The target is a BRO1 domain-containing protein from Heracleum sosnowskyi, and the binder is a nanobody (VHH) of 116 residues. All structures and outcomes here come from computational prediction, so real binding may differ.

Target sequence: MLLHLRSSSQHVRTDSEEATAPSNVASLNEHTEINWHHVQFKTTLFLAEACGRYAAQLYDKKEFGEEIAWLKKGIDALHEARKSFSKGTAHQILDAFNTSESNLKYKLERAMKENDQVYRMRVPDKEMDFPESFLALEGH

Starting design: EVQLVESGGGLVQAGGSLGLSCSASGLTVSINPMGWYRQAPGKQREFVARIAISGRTDYADTVKGRFTISRDNAKNTVYLQMNSLKPEDTAVYYCSSFDSYRDEYWGQGTLVTVSS

A model of the two together, with the target as the first chain:
Amino acid sequence: MLLHLRSSSQHVRTDSEEATAPSNVASLNEHTEINWHHVQFKTTLFLAEACGRYAAQLYDKKEFGEEIAWLKKGIDALHEARKSFSKGTAHQILDAFNTSESNLKYKLERAMKENDQVYRMRVPDKEMDFPESFLALEGH
Amino acid sequence: EVQLVESGGGLVQAGGSLGLSCSASGLTVSINPMGWYRQAPGKQREFVARIAISGRTDYADTVKGRFTISRDNAKNTVYLQMNSLKPEDTAVYYCSSFDSYRDEYWGQGTLVTVSS
């Protein structure tokens, strides 16, 4: 599910707009939870962008069906992570997700049109893993 | 400019079946996740079903095995087939999607009433 959450509607609890001290009454649990989600969102962004970079390699190799499948995988990862967006999600994360999704969708629309009109390659629907050679270049 | 229009709601007896449709315009169903939500009187809106752009589907536990989400990319339409309906399925059913524009899109809803 693509979830375009309205996380911009408000800020950190009552104390951020009230110009209170940086110490949060909301406690360590809220702070820890925000940090944990932040890491998960950045991991998802990295994965989605990696899908896009790998899809570009597949395009160069003329593997147009696989290109489409990897672009869809990246977009689906972003959609899954959006389910966890909340009022506390940072604007930078929301903007990065929107940018990544828009870029991947642009590439996907072109790839699908070209494949439907010219190449007619089958789009894989099975589970896919990055090849080890690609992961080595991405600095894992 | 995005419009989602639900249809197919109505009155049905318990144990019966009903098919809902969601016609989309200004938004392409093949590249956006689509979903169905419902809201019973006095309750919060709840998730029913969704379909990812890959075609993968998810369902609420309360409807698994009875409801099926599908789409027709050529008609730019999403469907919800509801079988073995129960009185607790009575609700206004909403078609939804979310895109990179940070907005959620909702239809006007279609009322499904299941009588016992």

Residues are numbered sequentially along each chain, not by an antibody scheme. The starting design sits against a helical, highly charged surface. In CDR1, I31 rests on the target's L108 and E109, N32 hydrogen-bonds to its K105, and P33 lies against its H79. In CDR2, I53 touches the target's K72 and I75, S54 hydrogen-bonds to its D76, and R56 forms salt bridges with its D76 and E80. The binder's R50 and D58 both meet the target's K83, and D58 also lies near its E80. From CDR3, S100 touches the target's E101.

Each variant is made from, and compared with, the best design so far, called the reference.

What does F98S do, replacing an aromatic ring in CDR3 with a small polar group?

Prediction: Affinity is expected to stay about the same, and the reference stands. Neither phenylalanine nor serine holds a steady target contact here, so there is apparently little to lose in this pose.

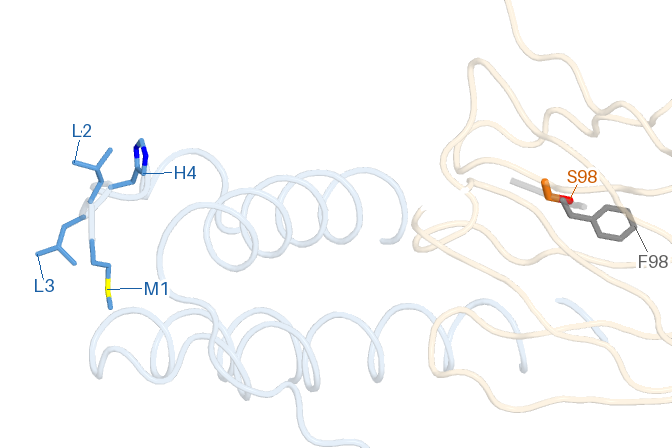
F98S with target residues M1, L2, L3 and H4; in close-ups the old side chain is gray, the new one orange and the target blue. These views use one predicted model apiece and draw its polar contacts as dashes; the discussion ignores those that don't recur across predictions.

How does I53L, which moves a side-chain branch in CDR2, compare?

Prediction: It is expected to enhance affinity and becomes the reference. Leucine keeps isoleucine's packing against the target's K72 and I75 and adds a backbone hydrogen bond to its D76. Branching farther from the main chain may let the loop settle closer while preserving the hydrophobic contact.

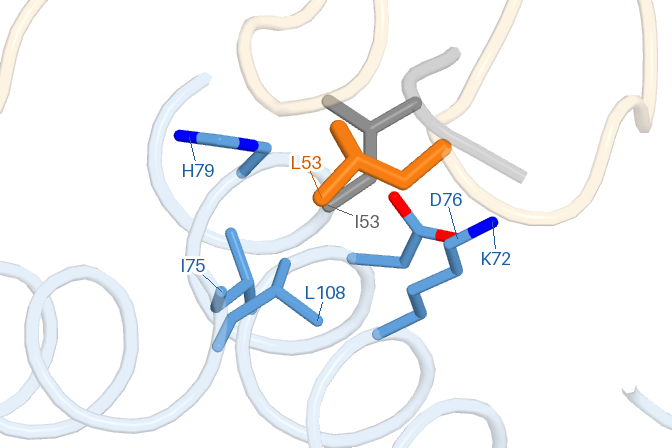
I53L with target residues K72, I75, D76, H79 and L108.

What follows from S100R, which puts a long, positive side chain in CDR3?

Prediction: The mutation is expected to reduce affinity and is dropped. Serine fits against the target's E101 and S102, whereas the arginine variant cannot be placed reliably. Although E101 offers an opposite charge, arginine may be too bulky or be repelled by the target's nearby R82 and K105.

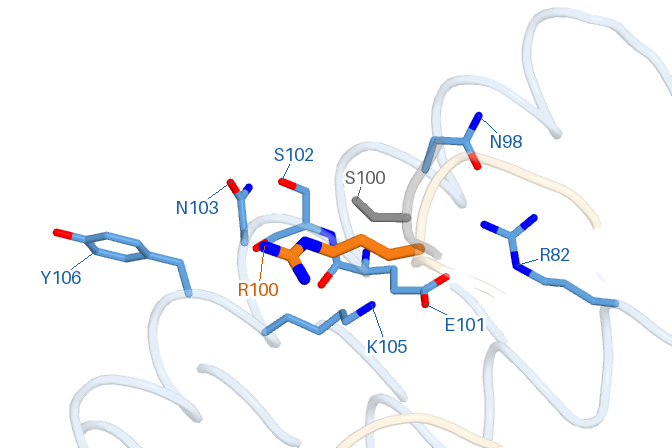
S100R, overlaid on the reference pose, with target residues including R82, E101, S102 and K105.

What happens when R50Q makes a positive CDR2 residue neutral?

Prediction: This variant is expected to enhance affinity, so it takes over as the reference. Arginine presses against the target's K83, placing like charges together, while glutamine hydrogen-bonds to that lysine. The pose shifts, bringing the binder's L53 against the target's D76 and breaking the salt bridge from the binder's D58 to K83. Replacing repulsion with a polar bond seems to outweigh that loss.

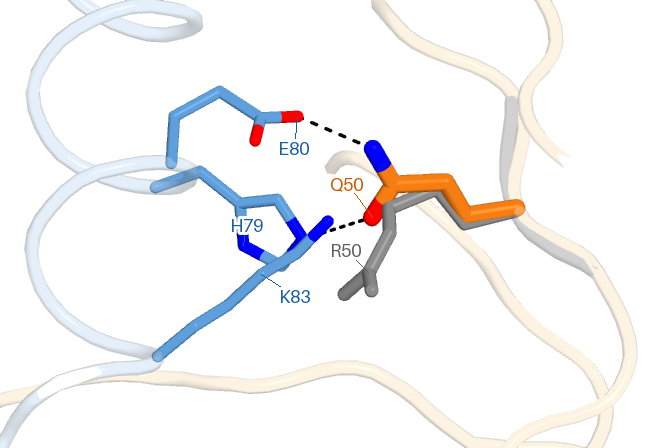
R50Q, with the old binder overlaid on the new pose, beside target residues H79, E80 and K83.

How does the design respond to D103Q in CDR3?

Prediction: Affinity is expected to fall sharply, and the binder keeps D103. The aspartate has no steady target contact, yet with glutamine no dependable pose emerges. The contacts do not explain this, though an effect on loop shape or overall charge is possible.

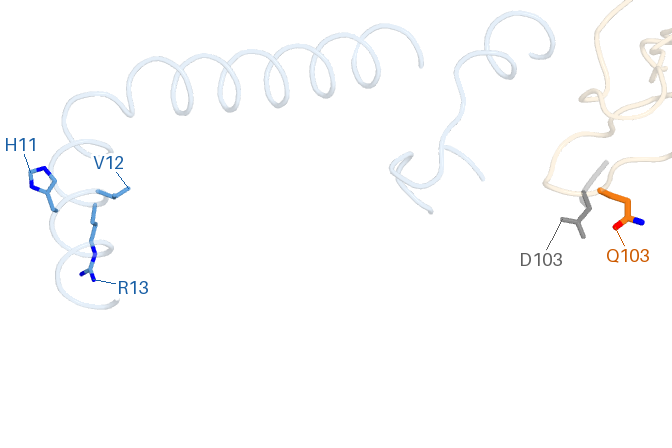
D103Q with target residues H11, V12 and R13.

What is the effect of S97K, which adds a positive charge to CDR3?

Prediction: S97K is expected to reduce affinity and is set aside. Serine makes no lasting contact, but lysine comes close to the target's like-charged K105. The pose shifts, and the binder's F98 meets the target's K83. At the target's R82, the binder's D99 trades a backbone hydrogen bond for a salt bridge, and its S100 bonds to the main chain. These gains apparently fail to offset the repulsion and rearrangement.

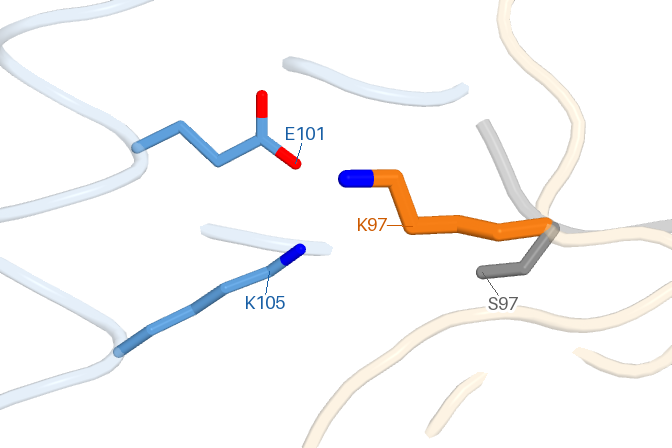
S97K with target residues E101 and K105.

What comes of I31D, an exchange of a hydrophobic residue for an acidic one in CDR1?

Prediction: A large drop in affinity is expected, so I31 stays. Isoleucine lies against the target's L108, while the aspartate variant has no well-defined placement. The mutation probably removes useful nonpolar packing and brings a negative charge toward the target's E109.

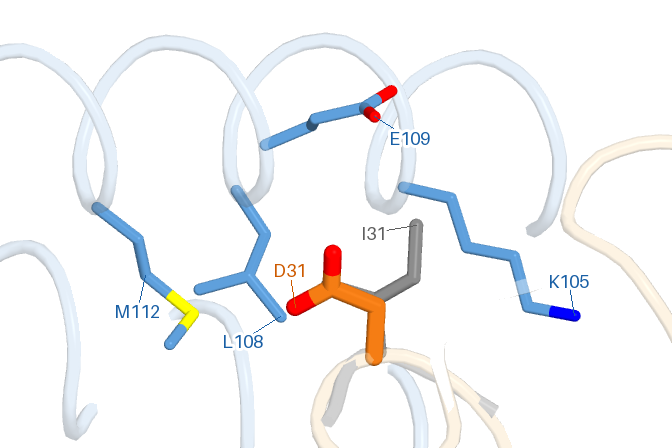
I31D, overlaid on the reference pose, with target residues K105, L108, E109 and M112.

How does D103N fare, keeping this CDR3 residue's size while removing its charge?

Prediction: It is expected to reduce affinity, leaving the reference unchanged. Neither side chain steadily touches the target, but the pose moves and the binder's L53 loses its packing on the target's D76. Both amides tried here do worse than aspartate, which suggests an indirect role for the charge. Asparagine's closer shape may explain why it costs less than glutamine.

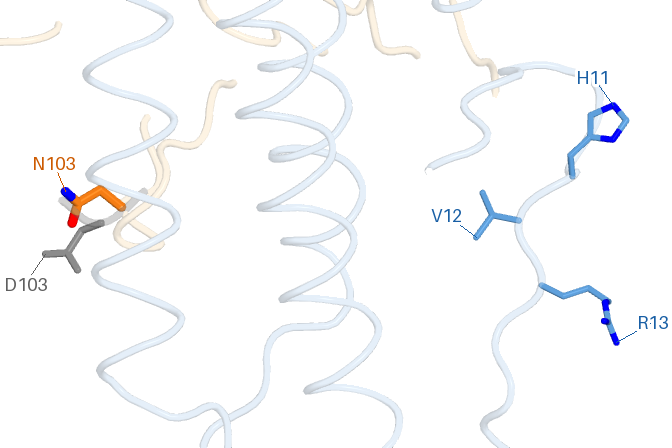
D103N with target residues H11, V12 and R13.

What does E104L do, turning an acidic CDR3 residue hydrophobic?

Prediction: The change is expected to reduce affinity greatly and is not kept. Glutamate touches the target's V12, and with leucine the complex has no reliable arrangement. That contact alone does not explain the result, since leucine should suit valine. The negative charge may matter near the target's R13 and R82.

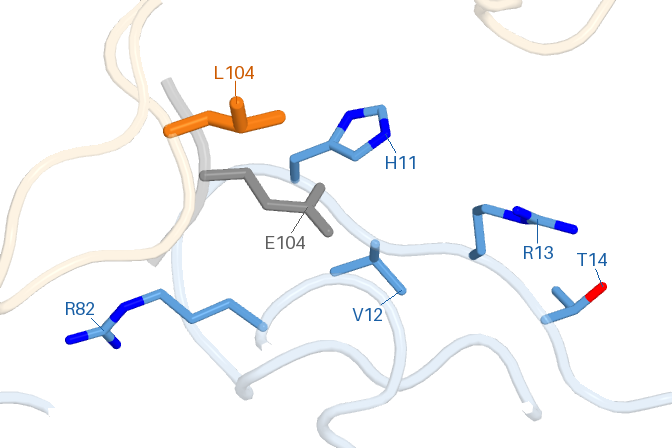
E104L with target residues H11, V12, R13, T14 and R82.

What about F98Y, which adds a hydroxyl to the ring in CDR3?

Prediction: No real change in affinity is expected, and F98 remains. In the current reference, phenylalanine rests on the target's H79, and tyrosine does the same. The pose shifts and the binder's D99 loses its backbone hydrogen bond to the target's R82, with no evident net cost.

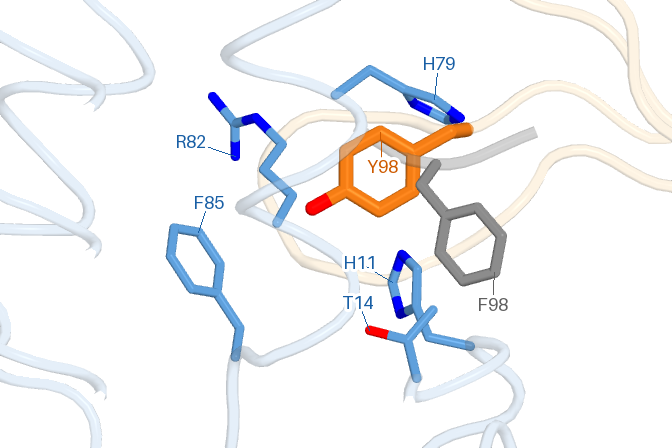
F98Y with target residues H11, T14, H79, R82 and F85.

How does A52L, a larger nonpolar side chain in CDR2, affect the design?

Prediction: It is expected to enhance affinity greatly, making this variant the reference. Alanine only grazes the target's D76, whereas leucine packs against both D76 and E80. The pose adjusts, at the cost of the backbone hydrogen bond between the binder's D99 and the target's R82. Leucine probably fills spare room along the helix, since even acidic residues have carbon stems to pack against.

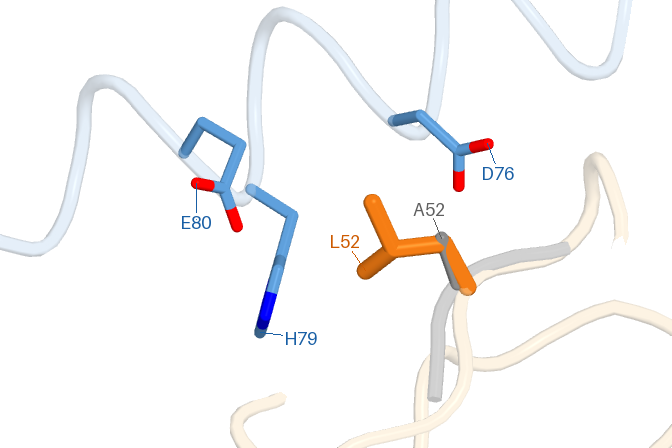
A52L with target residues D76, H79 and E80.

What happens if L52R places a positive charge at that same position?

Prediction: Arginine is expected to reduce affinity, so leucine is retained. The new side chain touches the target's E80 and forms a salt bridge with it, but gives up leucine's packing on D76. The binder also loses the hydrogen bonds from Q50 to the target's H79 and from S54 to its D76, along with the salt bridge from R56 to E80. Arginine seems to compete for a partner that is already engaged, disturbing its neighbours.

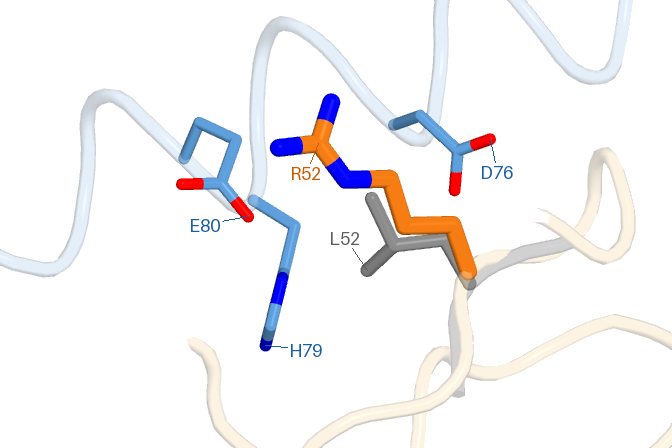
L52R with target residues D76, H79 and E80.

What is the result of putting proline into CDR2 with S54P?

Prediction: A steep loss of affinity is expected, and S54 is kept. Serine hydrogen-bonds to the target's D76 through both its backbone and its side chain, while the proline variant finds no convincing pose. Proline has neither a backbone NH nor a hydroxyl, so it likely forfeits this grip and may also distort the loop.

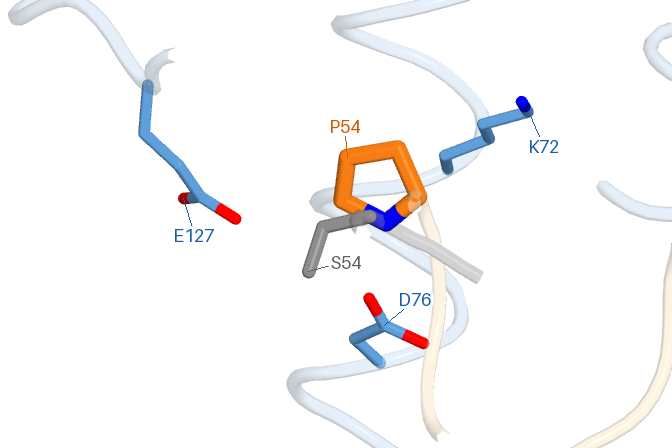
S54P, overlaid on the reference pose, with target residues K72, D76 and E127.

How does L53G, which removes a CDR2 side chain, compare with the reference?

Prediction: It is expected to reduce affinity severely and is discarded. Leucine packs against the target's K72, I75 and D76, and its backbone bonds to D76. With glycine, the binder's placement becomes uncertain. Lost packing and a more flexible loop are plausible causes.

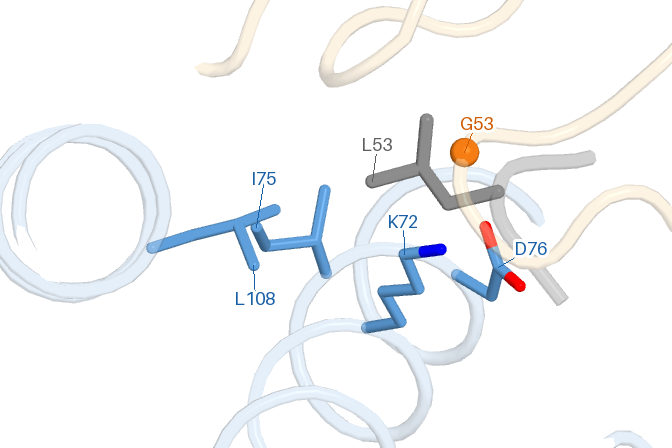
L53G, overlaid on the reference pose, with target residues K72, I75, D76 and L108.

What does D99E do, lengthening an acidic side chain in CDR3?

Prediction: Expected affinity is essentially unchanged, so the reference stays. Aspartate sits near the target's like-charged E101, while glutamate just brushes E101 and K105. The binder's Q50 also loses its hydrogen bond to the target's K83. These differences appear to be minor or to cancel out.

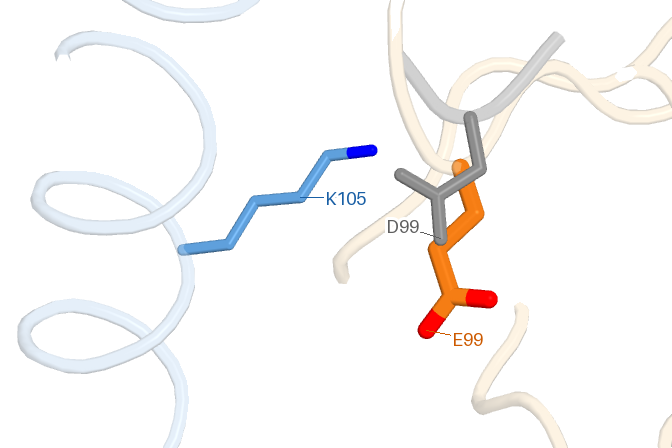
D99E, with the old binder overlaid on the new pose, beside target residue K105.

The best design overall carries R50Q+A52L+I53L, all in CDR2. Its interface is modelled with confidence, and its predicted affinity is far higher than that of the starting design.

Final design: EVQLVESGGGLVQAGGSLGLSCSASGLTVSINPMGWYRQAPGKQREFVAQILLSGRTDYADTVKGRFTISRDNAKNTVYLQMNSLKPEDTAVYYCSSFDSYRDEYWGQGTLVTVSS

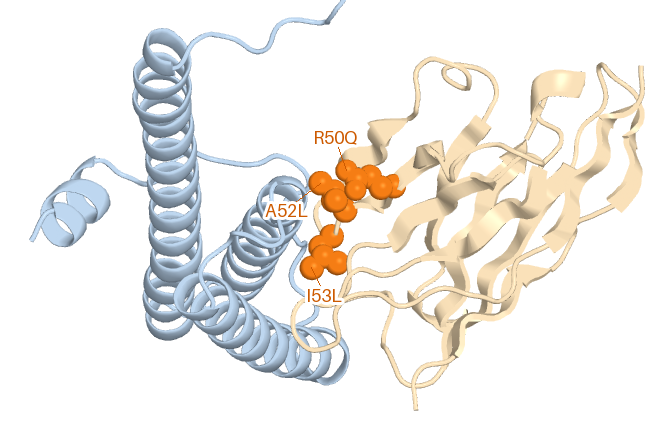
The whole final complex, with the target pale blue, the binder pale orange and the side chains that differ from the start as orange spheres.

For this target, the predictions favor a CDR2 fitted closely to the helix running from K72 to K83. Binder position 50 suits a neutral polar side chain, with glutamine hydrogen-bonding to the target's H79, E80 and K83 in the final model. Positions 52 and 53 favor leucine, which covers the target's K72, I75, D76 and E80. Position 54 favors a residue that can donate hydrogen bonds to D76, as serine does, and position 31 a hydrophobic side chain against the target's L108. The binder's N32, P33 and R56 also contribute contacts, although no mutation tests them.

In CDR3, the predictions favor small residues at 97 and 100 and the existing acids at 103 and 104, while 98 and 99 tolerate the substitutions tried. They argue against positive charge at binder positions 50, 52, 97 and 100, aspartate at 31, glycine at 53 and proline at 54. Even on this charged surface, they favor snug packing and preserved hydrogen bonds over an added salt bridge that disrupts existing contacts.